Mutations in a minibinder against a Claviceps Cyanovirin-N domain-containing protein

Target sequence: MHALSLLAILLPLAAADTHNWCSCQSWTSGQNAKWGVNQMLSYFVCSQDFKGVAKFDVNTNRCNGLNGYKIDGDTWNGHCKAAALGYFPITMDGYMDISGTPLKVDEAVGLCR

Starting binder sequence: SMKQELKWFKRLVERLRFSGYTKAAAAVEALVKAADEAGLFALEEDEEPTEEDKKKMAEFKKQVQQALRKNQQ

Backbone model:
């Protein structure tokens, strides 16, 4: 009887792409058509999709994991791309301000380190 | 336009649900549905909104904002 002890082999894929902090980079055609870190998009994703487990730092434009929380890079990237289709400013108490027209960018990508 | 506003509010509901804010998504969806049935979004794209139309939209947005604060915990 050869029970395969492959359970140890099945674990290597876990948490390989996690990071201490992330930002969203964006690009929009027209004026200033170049890639760059988008503060408001990054703040939106951090405050809405990582509430309670990460906190946004406006001085660095980084969403930082709290208390050892590591941000999954693929998950973060997906949120940047989804929010690029329409996002909002964040109020001082951490909620979306939906009073105006949604902000949009043409492309977004996550940047994590 | 009011039709584009409706599309955006429906997308907001989808985003809330995707992010796991099920209570907030349900609350906003109910508000959007009621407003749509009441004709809030019926104005044609080239029609000028009246002051009453603007007031109704502002009140609707205030209700959505309150629902987000209450249910996005």
């Amino acid at each position: 009887m050869h029970a395969l002890s492959l359970l140890a082999i099945l674990l290597p894929l876990a948490a390989a792409d996690t990071h201490n902090w992330c930002s969203c980079q964006s690009w929009t055609s027209g004026q200033n058509a170049k890639w760059g870190v988008n503060q408001m998009l990054s703040y939106f994703v951090c405050s809405q999709d990582f509430k309670g487990v990460a906190k946004f730092d406006v001085n660095t434009n980084r969403c930082n994991g709290l208390n050892g929380y590591k941000i999954d890079g693929d998950t973060w990237n997906g949120h940047c791309k989804a929010a690029a289709l329409g996002y909002f400013p964040i109020t001082m108490d951490g909620y979306m301000d939906i009073s105006g027209t949604p902000l949009k960018v043409d492309e977004a990508v996550g940047l994590c380190r | 336009s009011m039709k584009q506003e409706l599309k955006w509010f429906k997308r907001l509901v989808e985003r809330l649900r995707f992010s796991g804010y099920t209570k907030a998504a349900a609350a906003v969806e109910a508000l959007v549905k009621a407003a749509d049935e009441a004709g809030l979004f019926a104005l044609e794209e080239d029609e000028e909104p009246t002051e009453e139309d603007k007031k109704k939209m502002a009140e609707f947005k205030k209700q959505v904002q309150q629902a987000l604060r209450k249910n996005q915990q």

All structures and binding changes described here were computed predictions, and none was measured.

1. The first mutant carried S19A, in helix 1 of the binder, where Ser19 had hydrogen-bonded to the target's Asp49. The mutation was predicted to be tolerated. Ala19 only grazed the target's Gln48 and Asp49, which suggested that the hydroxyl added little in this setting. The starting design remained the parent sequence.

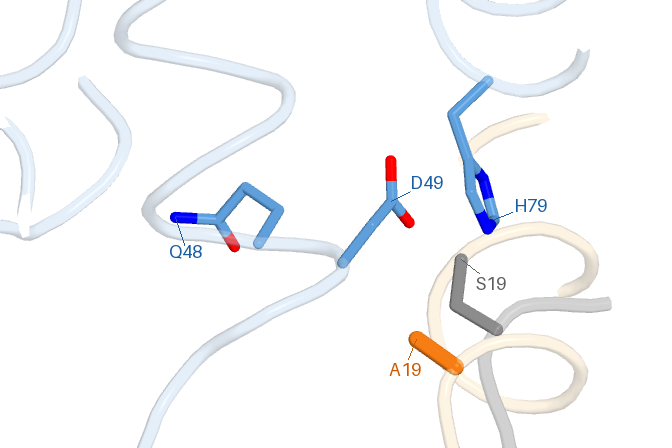
S19A is shown with the old side chain in gray, the new one in orange, and target residues Gln48, Asp49 and His79 in blue. Dashes in these pictures mark polar contacts in a single prediction; the text goes by what most predictions agree on, which may be fewer bonds.

2. Q65R replaced a helix 3 glutamine that lay against the target's Ile98 and hydrogen-bonded to the backbone of Met96 and Ile98. This was predicted to be damaging, and the mutation was dropped. The mutant could not be placed reliably on the target. Arginine is longer and its side chain cannot accept hydrogen bonds, so it may have been unable to reproduce the glutamine's fit.

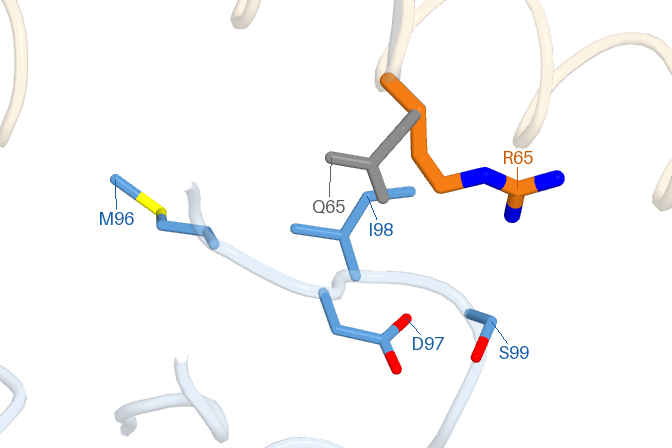
Q65R is shown laid onto the earlier design's pose, beside target residues Met96, Asp97, Ile98 and Ser99.

3. L12A shortened a helix 1 leucine that had rested on the target's Met96. The prediction was strongly advantageous, and the mutant became the parent sequence. Ala12 met the target's Phe88. Elsewhere, binder Phe9 reached target Ile98 and binder Arg11 hydrogen-bonded to the target backbone at Ala82 and Gly86, while binder Gln72 lost its backbone hydrogen bond to target Lys51. Removing bulk probably let helix 1 settle more closely against the target.

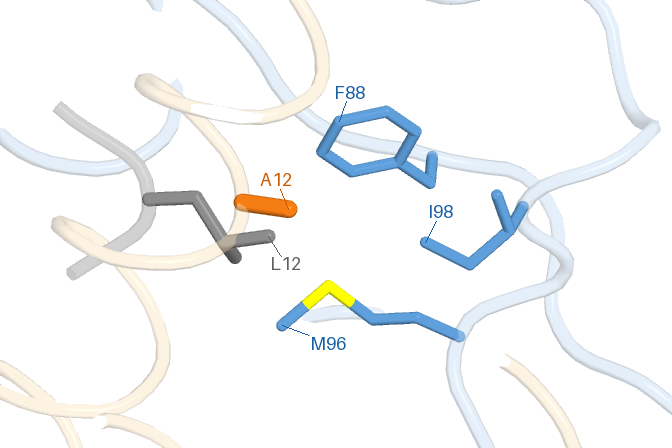
L12A is shown with target residues Phe88, Met96 and Ile98.

4. In the new parent sequence, Arg15 of helix 1 lay against the target's Phe44 and Ala83 and formed a salt bridge with Asp49. R15L was predicted to be damaging and was not kept. Leu15 touched the target's Phe44, Phe88 and Met96, and binder Lys61 gained a hydrogen bond to the backbone of target Ser99, but binder Trp8 and Leu68 parted from target Gly86 and Ile98, respectively. The new hydrophobic contacts apparently did not make up for the lost charge pair.

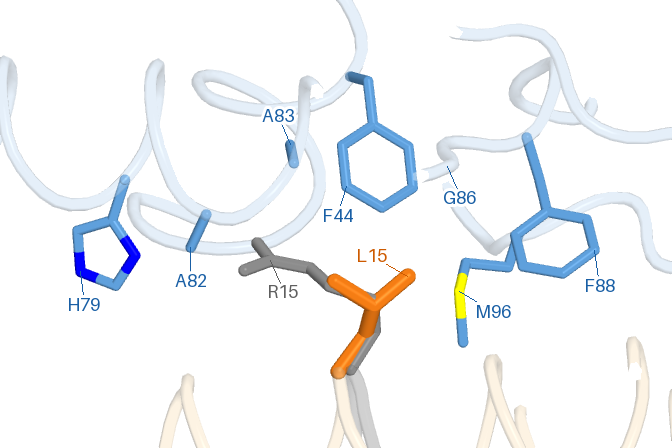
R15L is shown among target residues including Phe44, Ala83, Phe88 and Met96.

5. L68V changed a helix 3 leucine that touched the target's Ile98. It was predicted to be highly advantageous and joined L12A in the parent sequence. Val68 still touched Ile98. Binder Trp8 moved from target Gly86 and Phe88 to Thr101, binder Arg15 reached Phe88, and binder Ala12 took over from Phe9 against target Ile98. The shorter side chain seemed to let the helices reseat while keeping that isoleucine in nonpolar surroundings.

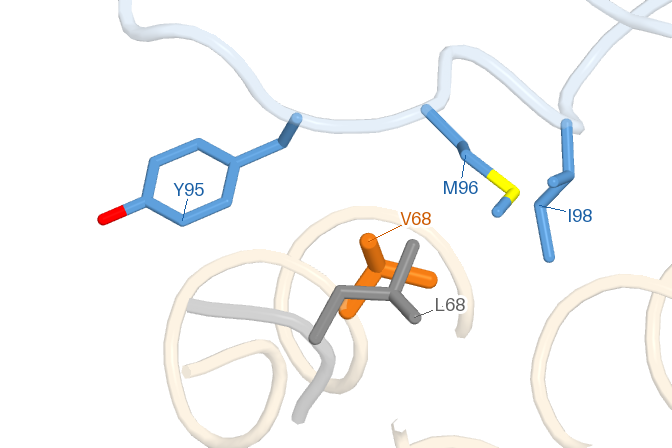
L68V is shown with target residues Tyr95, Met96 and Ile98.

6. S19A was made again, now in a parent sequence whose Ser19 touched the target's Gln48 as well as hydrogen-bonding to Asp49. This time it was predicted to be severely damaging, and serine stayed. Ala19 kept only the Gln48 contact, and helix 1 contacts shifted, with binder Arg15 leaving target Ala83 and Phe88 for Met96. The hydroxyl had apparently become more important once positions 12 and 68 were trimmed.

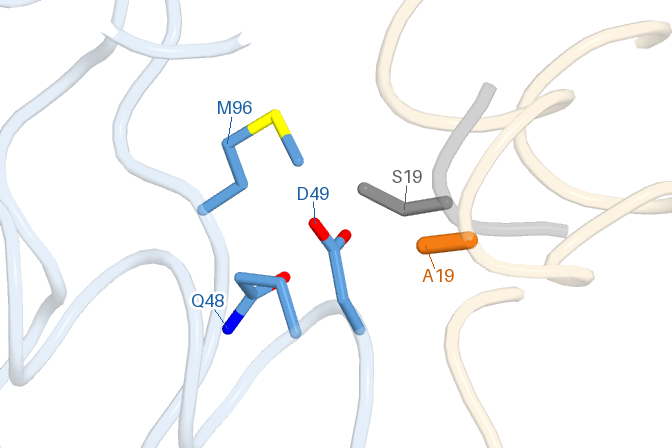
S19A is shown with target residues Gln48, Asp49 and Met96.

7. R69M removed the charge from a helix 3 residue that leaned on the target's Tyr95. The mutation was predicted to be tolerated, leaving the parent sequence unchanged. Met69 leaned on the same tyrosine, so the contact probably relied on the side chain's nonpolar stem more than its tip.

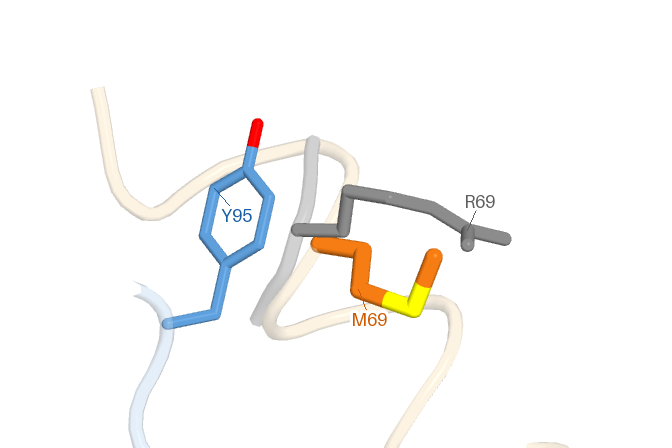
R69M is shown beside target residue Tyr95.

8. F18K put lysine in place of a helix 1 phenylalanine that lay against the target's His79 and Ala82. A strongly damaging effect was predicted, and Phe18 was retained. Lys18 made no lasting contact with the target. Among other shifts, binder Arg15 lost target Ala83 and Phe88, while binder Tyr21 reached target Lys51. A flexible, charged chain was probably a poor substitute for the ring's broad nonpolar face.

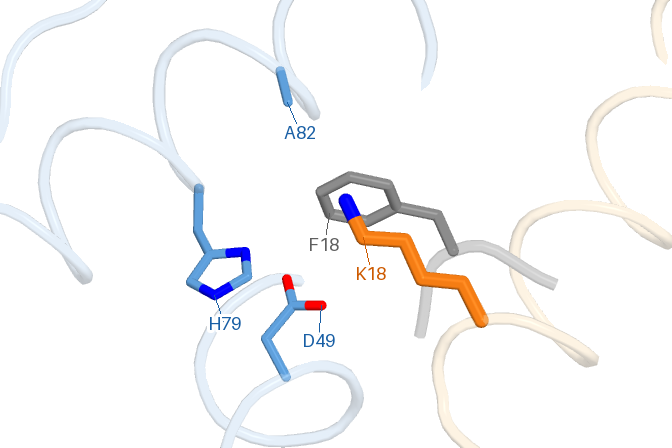
F18K is shown with target residues Asp49, His79 and Ala82.

9. S19N exchanged the binder serine next to the target's Gln48 and Asp49 for a larger polar residue. It was predicted to be very damaging and was discarded. No dependable bound structure emerged, so the cause was uncertain. Asparagine can donate hydrogen bonds, but its amide may have been too large or badly oriented to stand in for the hydroxyl.

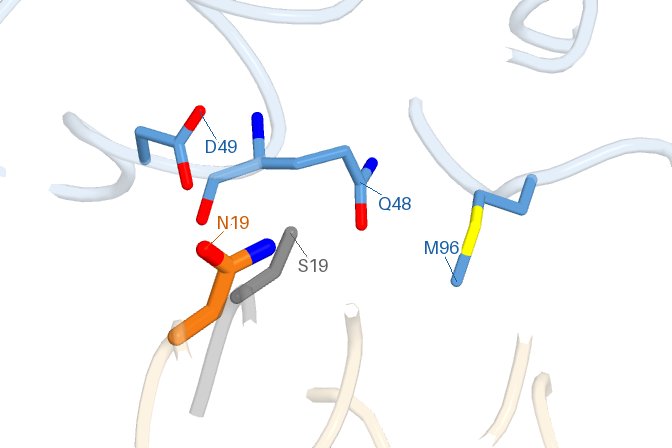
S19N is shown with target residues Gln48, Asp49 and Met96.

10. R69E reversed the charge of binder Arg69, the neighbor of the target's Tyr95. The predicted effect was neutral, and the parent sequence kept arginine. Glu69 preserved the tyrosine contact. With positive, uncharged and negative side chains faring alike, charge appeared to matter little here.

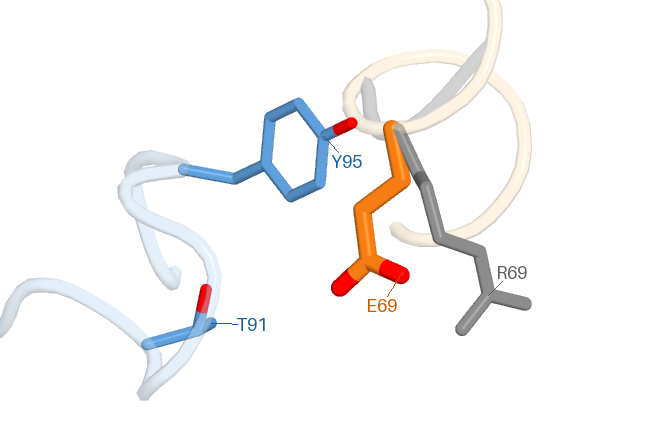
R69E is shown with target residues Thr91 and Tyr95.

11. Y21Q altered the loop after helix 1, where binder Tyr21 rested on the target's Gln48 and Met96. The mutation was predicted to be damaging and was set aside. Gln21 hydrogen-bonded to Gln48 but did not reach Met96, and amid a reshuffling of helix 1 contacts, binder Ser19 lost its hydrogen bond to target Asp49. The ring may have both covered the methionine and steadied the nearby serine.

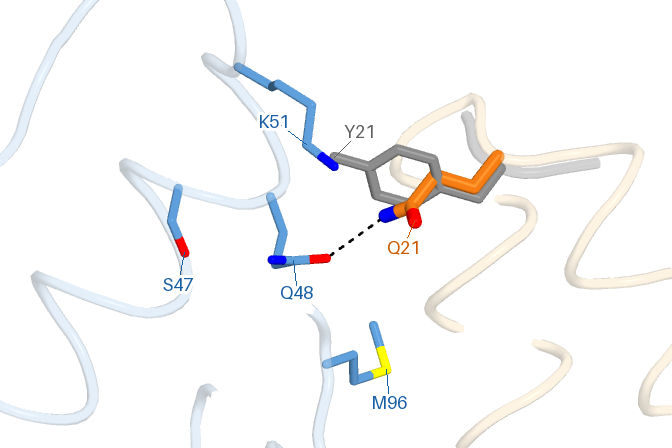
Y21Q is shown with target residues Ser47, Gln48, Lys51 and Met96.

12. R15Y replaced the binder arginine that paired with the target's Asp49 and lay along Phe44, Ala83 and Phe88. Predicted to be severely damaging, it was not carried forward. The mutant's position on the target was too uncertain to read contacts from. Tyrosine, like leucine, could not form the salt bridge, and its rigid ring may also have fitted poorly.

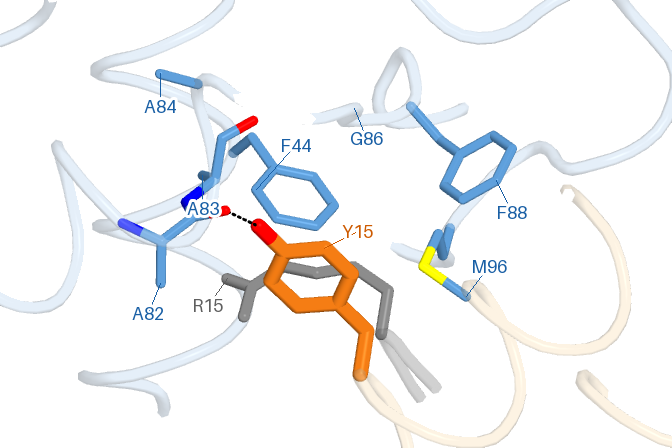
R15Y is shown among target residues including Phe44, Ala83 and Phe88.

13. Q72V changed a loop residue near the binder's C-terminus that touched the target's Tyr95 and hydrogen-bonded to Gln48 and the backbone of Met96. The prediction was strongly damaging, so glutamine stayed. Val72 retained only the Tyr95 contact. Binder Tyr21 gained a hydrogen bond to target Gln48, but binder Lys61 lost its bond to target Ser99. Valine's side chain cannot hydrogen-bond, making the missing amide the likely cause.

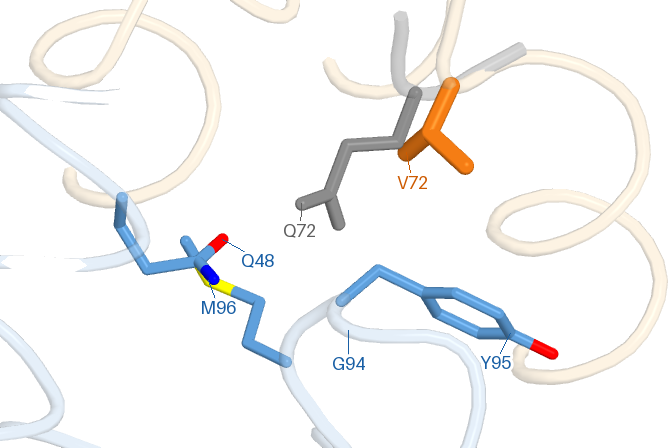
Q72V is shown with target residues Gln48, Gly94, Tyr95 and Met96.

14. W8N removed a large helix 1 ring that sat against the target's Thr101 and Pro102. It was predicted to be tolerated, though it was not adopted. Asn8 still touched Pro102, binder Arg11 joined it there, and binder Arg15 reached target Met96. These contacts may have offset the loss of the ring.

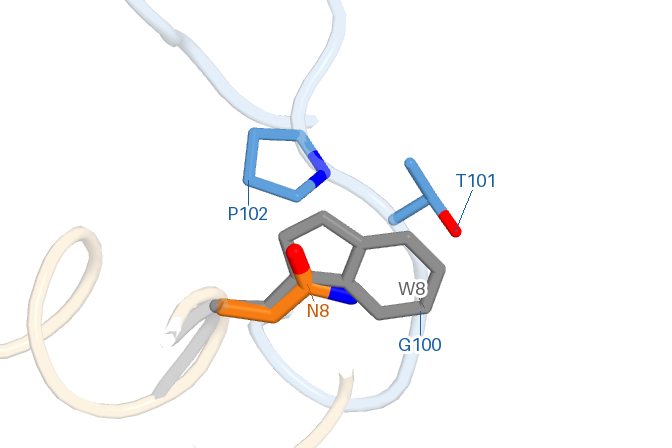
W8N is shown with target residues Gly100, Thr101 and Pro102.

15. Q73I changed the binder's terminal glutamine, which only brushed the target's Lys51. Essentially no change in binding was predicted, and the parent sequence stood. Ile73 found no stable partner on the target, consistent with a position at the fringe of the interface.

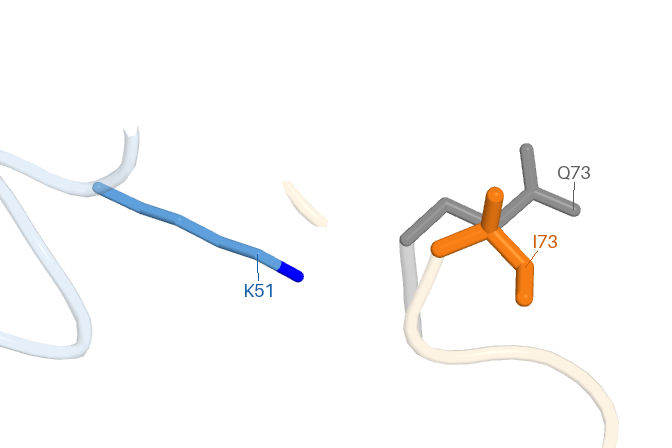
Q73I is shown beside target residue Lys51.

16. W8R substituted arginine for the binder tryptophan lying on the target's Thr101 and Pro102. This mutation was predicted to be damaging and was dropped. Arg8 touched target Gly100 and hydrogen-bonded to the backbone of Ile98, Ser99 and Gly100. However, binder Arg11 lost its contact with target Leu85 and its bonds to the backbone of Ala82 and Gly86. The new bonds seemed to come at the expense of more useful ones.

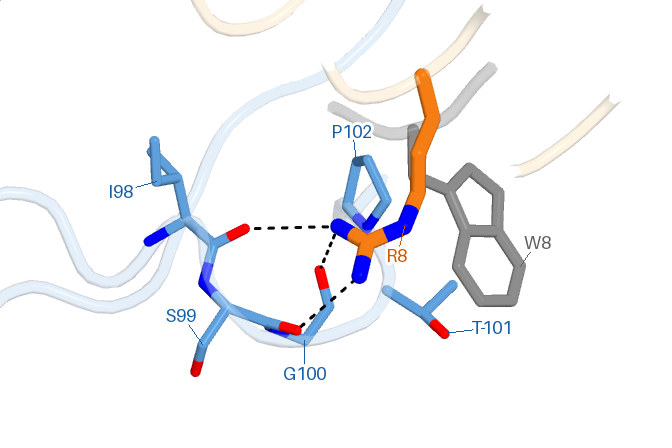
W8R is shown with the target stretch from Ile98 to Pro102.

17. V64A trimmed a helix 3 valine in contact with the target's Ile98. The smaller residue was predicted to be tolerated, and the parent sequence was left as it was. Ala64 scarcely reached Ile98, but binder Phe9 came into contact with that residue, perhaps compensating.

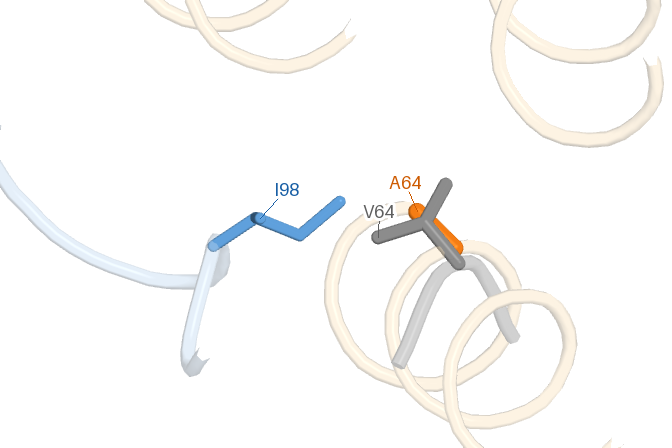
V64A is shown beside target residue Ile98.

18. K61V replaced a helix 3 lysine that lay against the target's Ser99 and hydrogen-bonded to its backbone. A highly damaging effect was predicted, and lysine was kept. Val61 still touched Ser99 but made no hydrogen bond. That loss probably contributed, as may valine's weaker preference for helices.

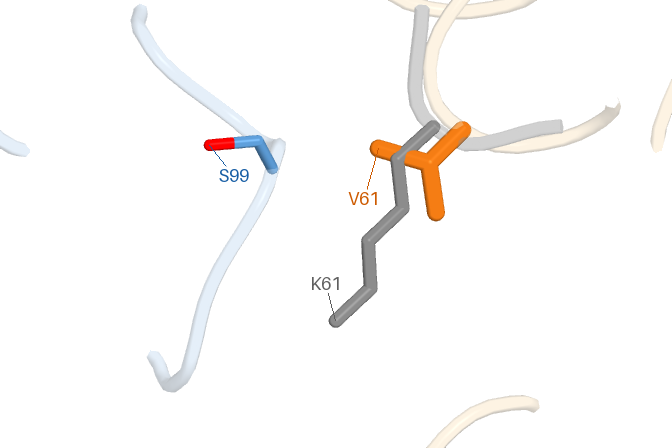
K61V is shown beside target residue Ser99.

19. S19L placed leucine where binder Ser19 touched the target's Gln48 and hydrogen-bonded to Asp49. It was predicted to be severely damaging and was not kept. The complex could not be modelled with confidence. Since alanine and asparagine had also fared badly in this parent sequence, the site likely called for both small size and a hydroxyl.

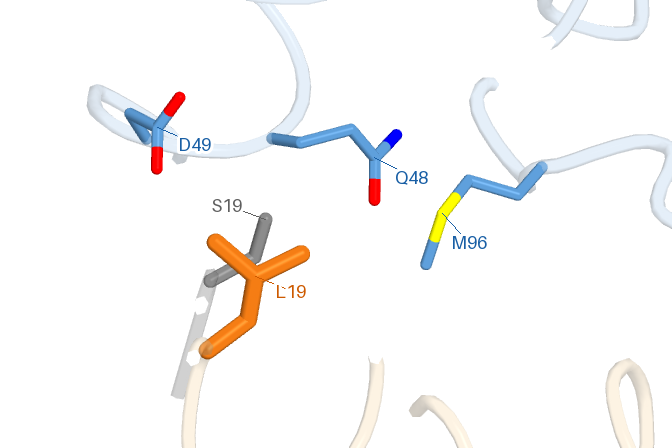
S19L is shown with target residues Gln48, Asp49 and Met96.

The best design overall carried L12A and L68V. Together they were predicted to be strongly advantageous relative to the start, and the interface was modelled with confidence.

Final binder sequence: SMKQELKWFKRAVERLRFSGYTKAAAAVEALVKAADEAGLFALEEDEEPTEEDKKKMAEFKKQVQQAVRKNQQ

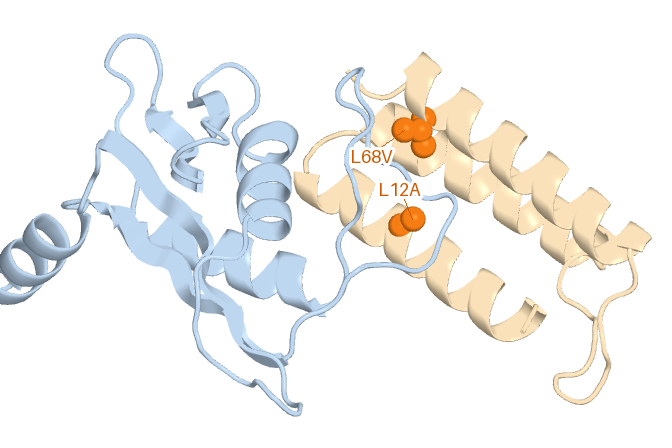
The whole final complex is shown with the target in pale blue, the binder in pale orange, and the side chains changed by L12A and L68V as orange spheres.

For this target, the predictions favored compact nonpolar residues at binder positions 12 and 68: alanine against target Phe88 and Ile98, and valine against Ile98. Leucine appeared too bulky at either position. Aromatic rings were preferred to the polar replacements tried at binder Phe18, facing target His79 and Ala82, and at binder Tyr21, facing target Gln48 and Met96.

Around these contacts, the predictions favored specific polar side chains on the binder. Arg15 supplied a positive charge and Ser19 a small hydroxyl for target Asp49. The binder's Lys61 amine and Gln65 and Gln72 amides hydrogen-bonded to the target backbone between Met96 and Ser99. Binder Arg11 bonded to the target backbone at Ala82 and Gly86, although it was never mutated and its value was only inferred.

Binder positions 64, 69 and 73 tolerated the mutations tried, and position 8 accepted asparagine but not arginine. The predictions argued against trading the polar anchors for hydrophobic residues, against enlarging position 19, and against assuming that a mutation tolerated in one parent sequence would remain so in the next.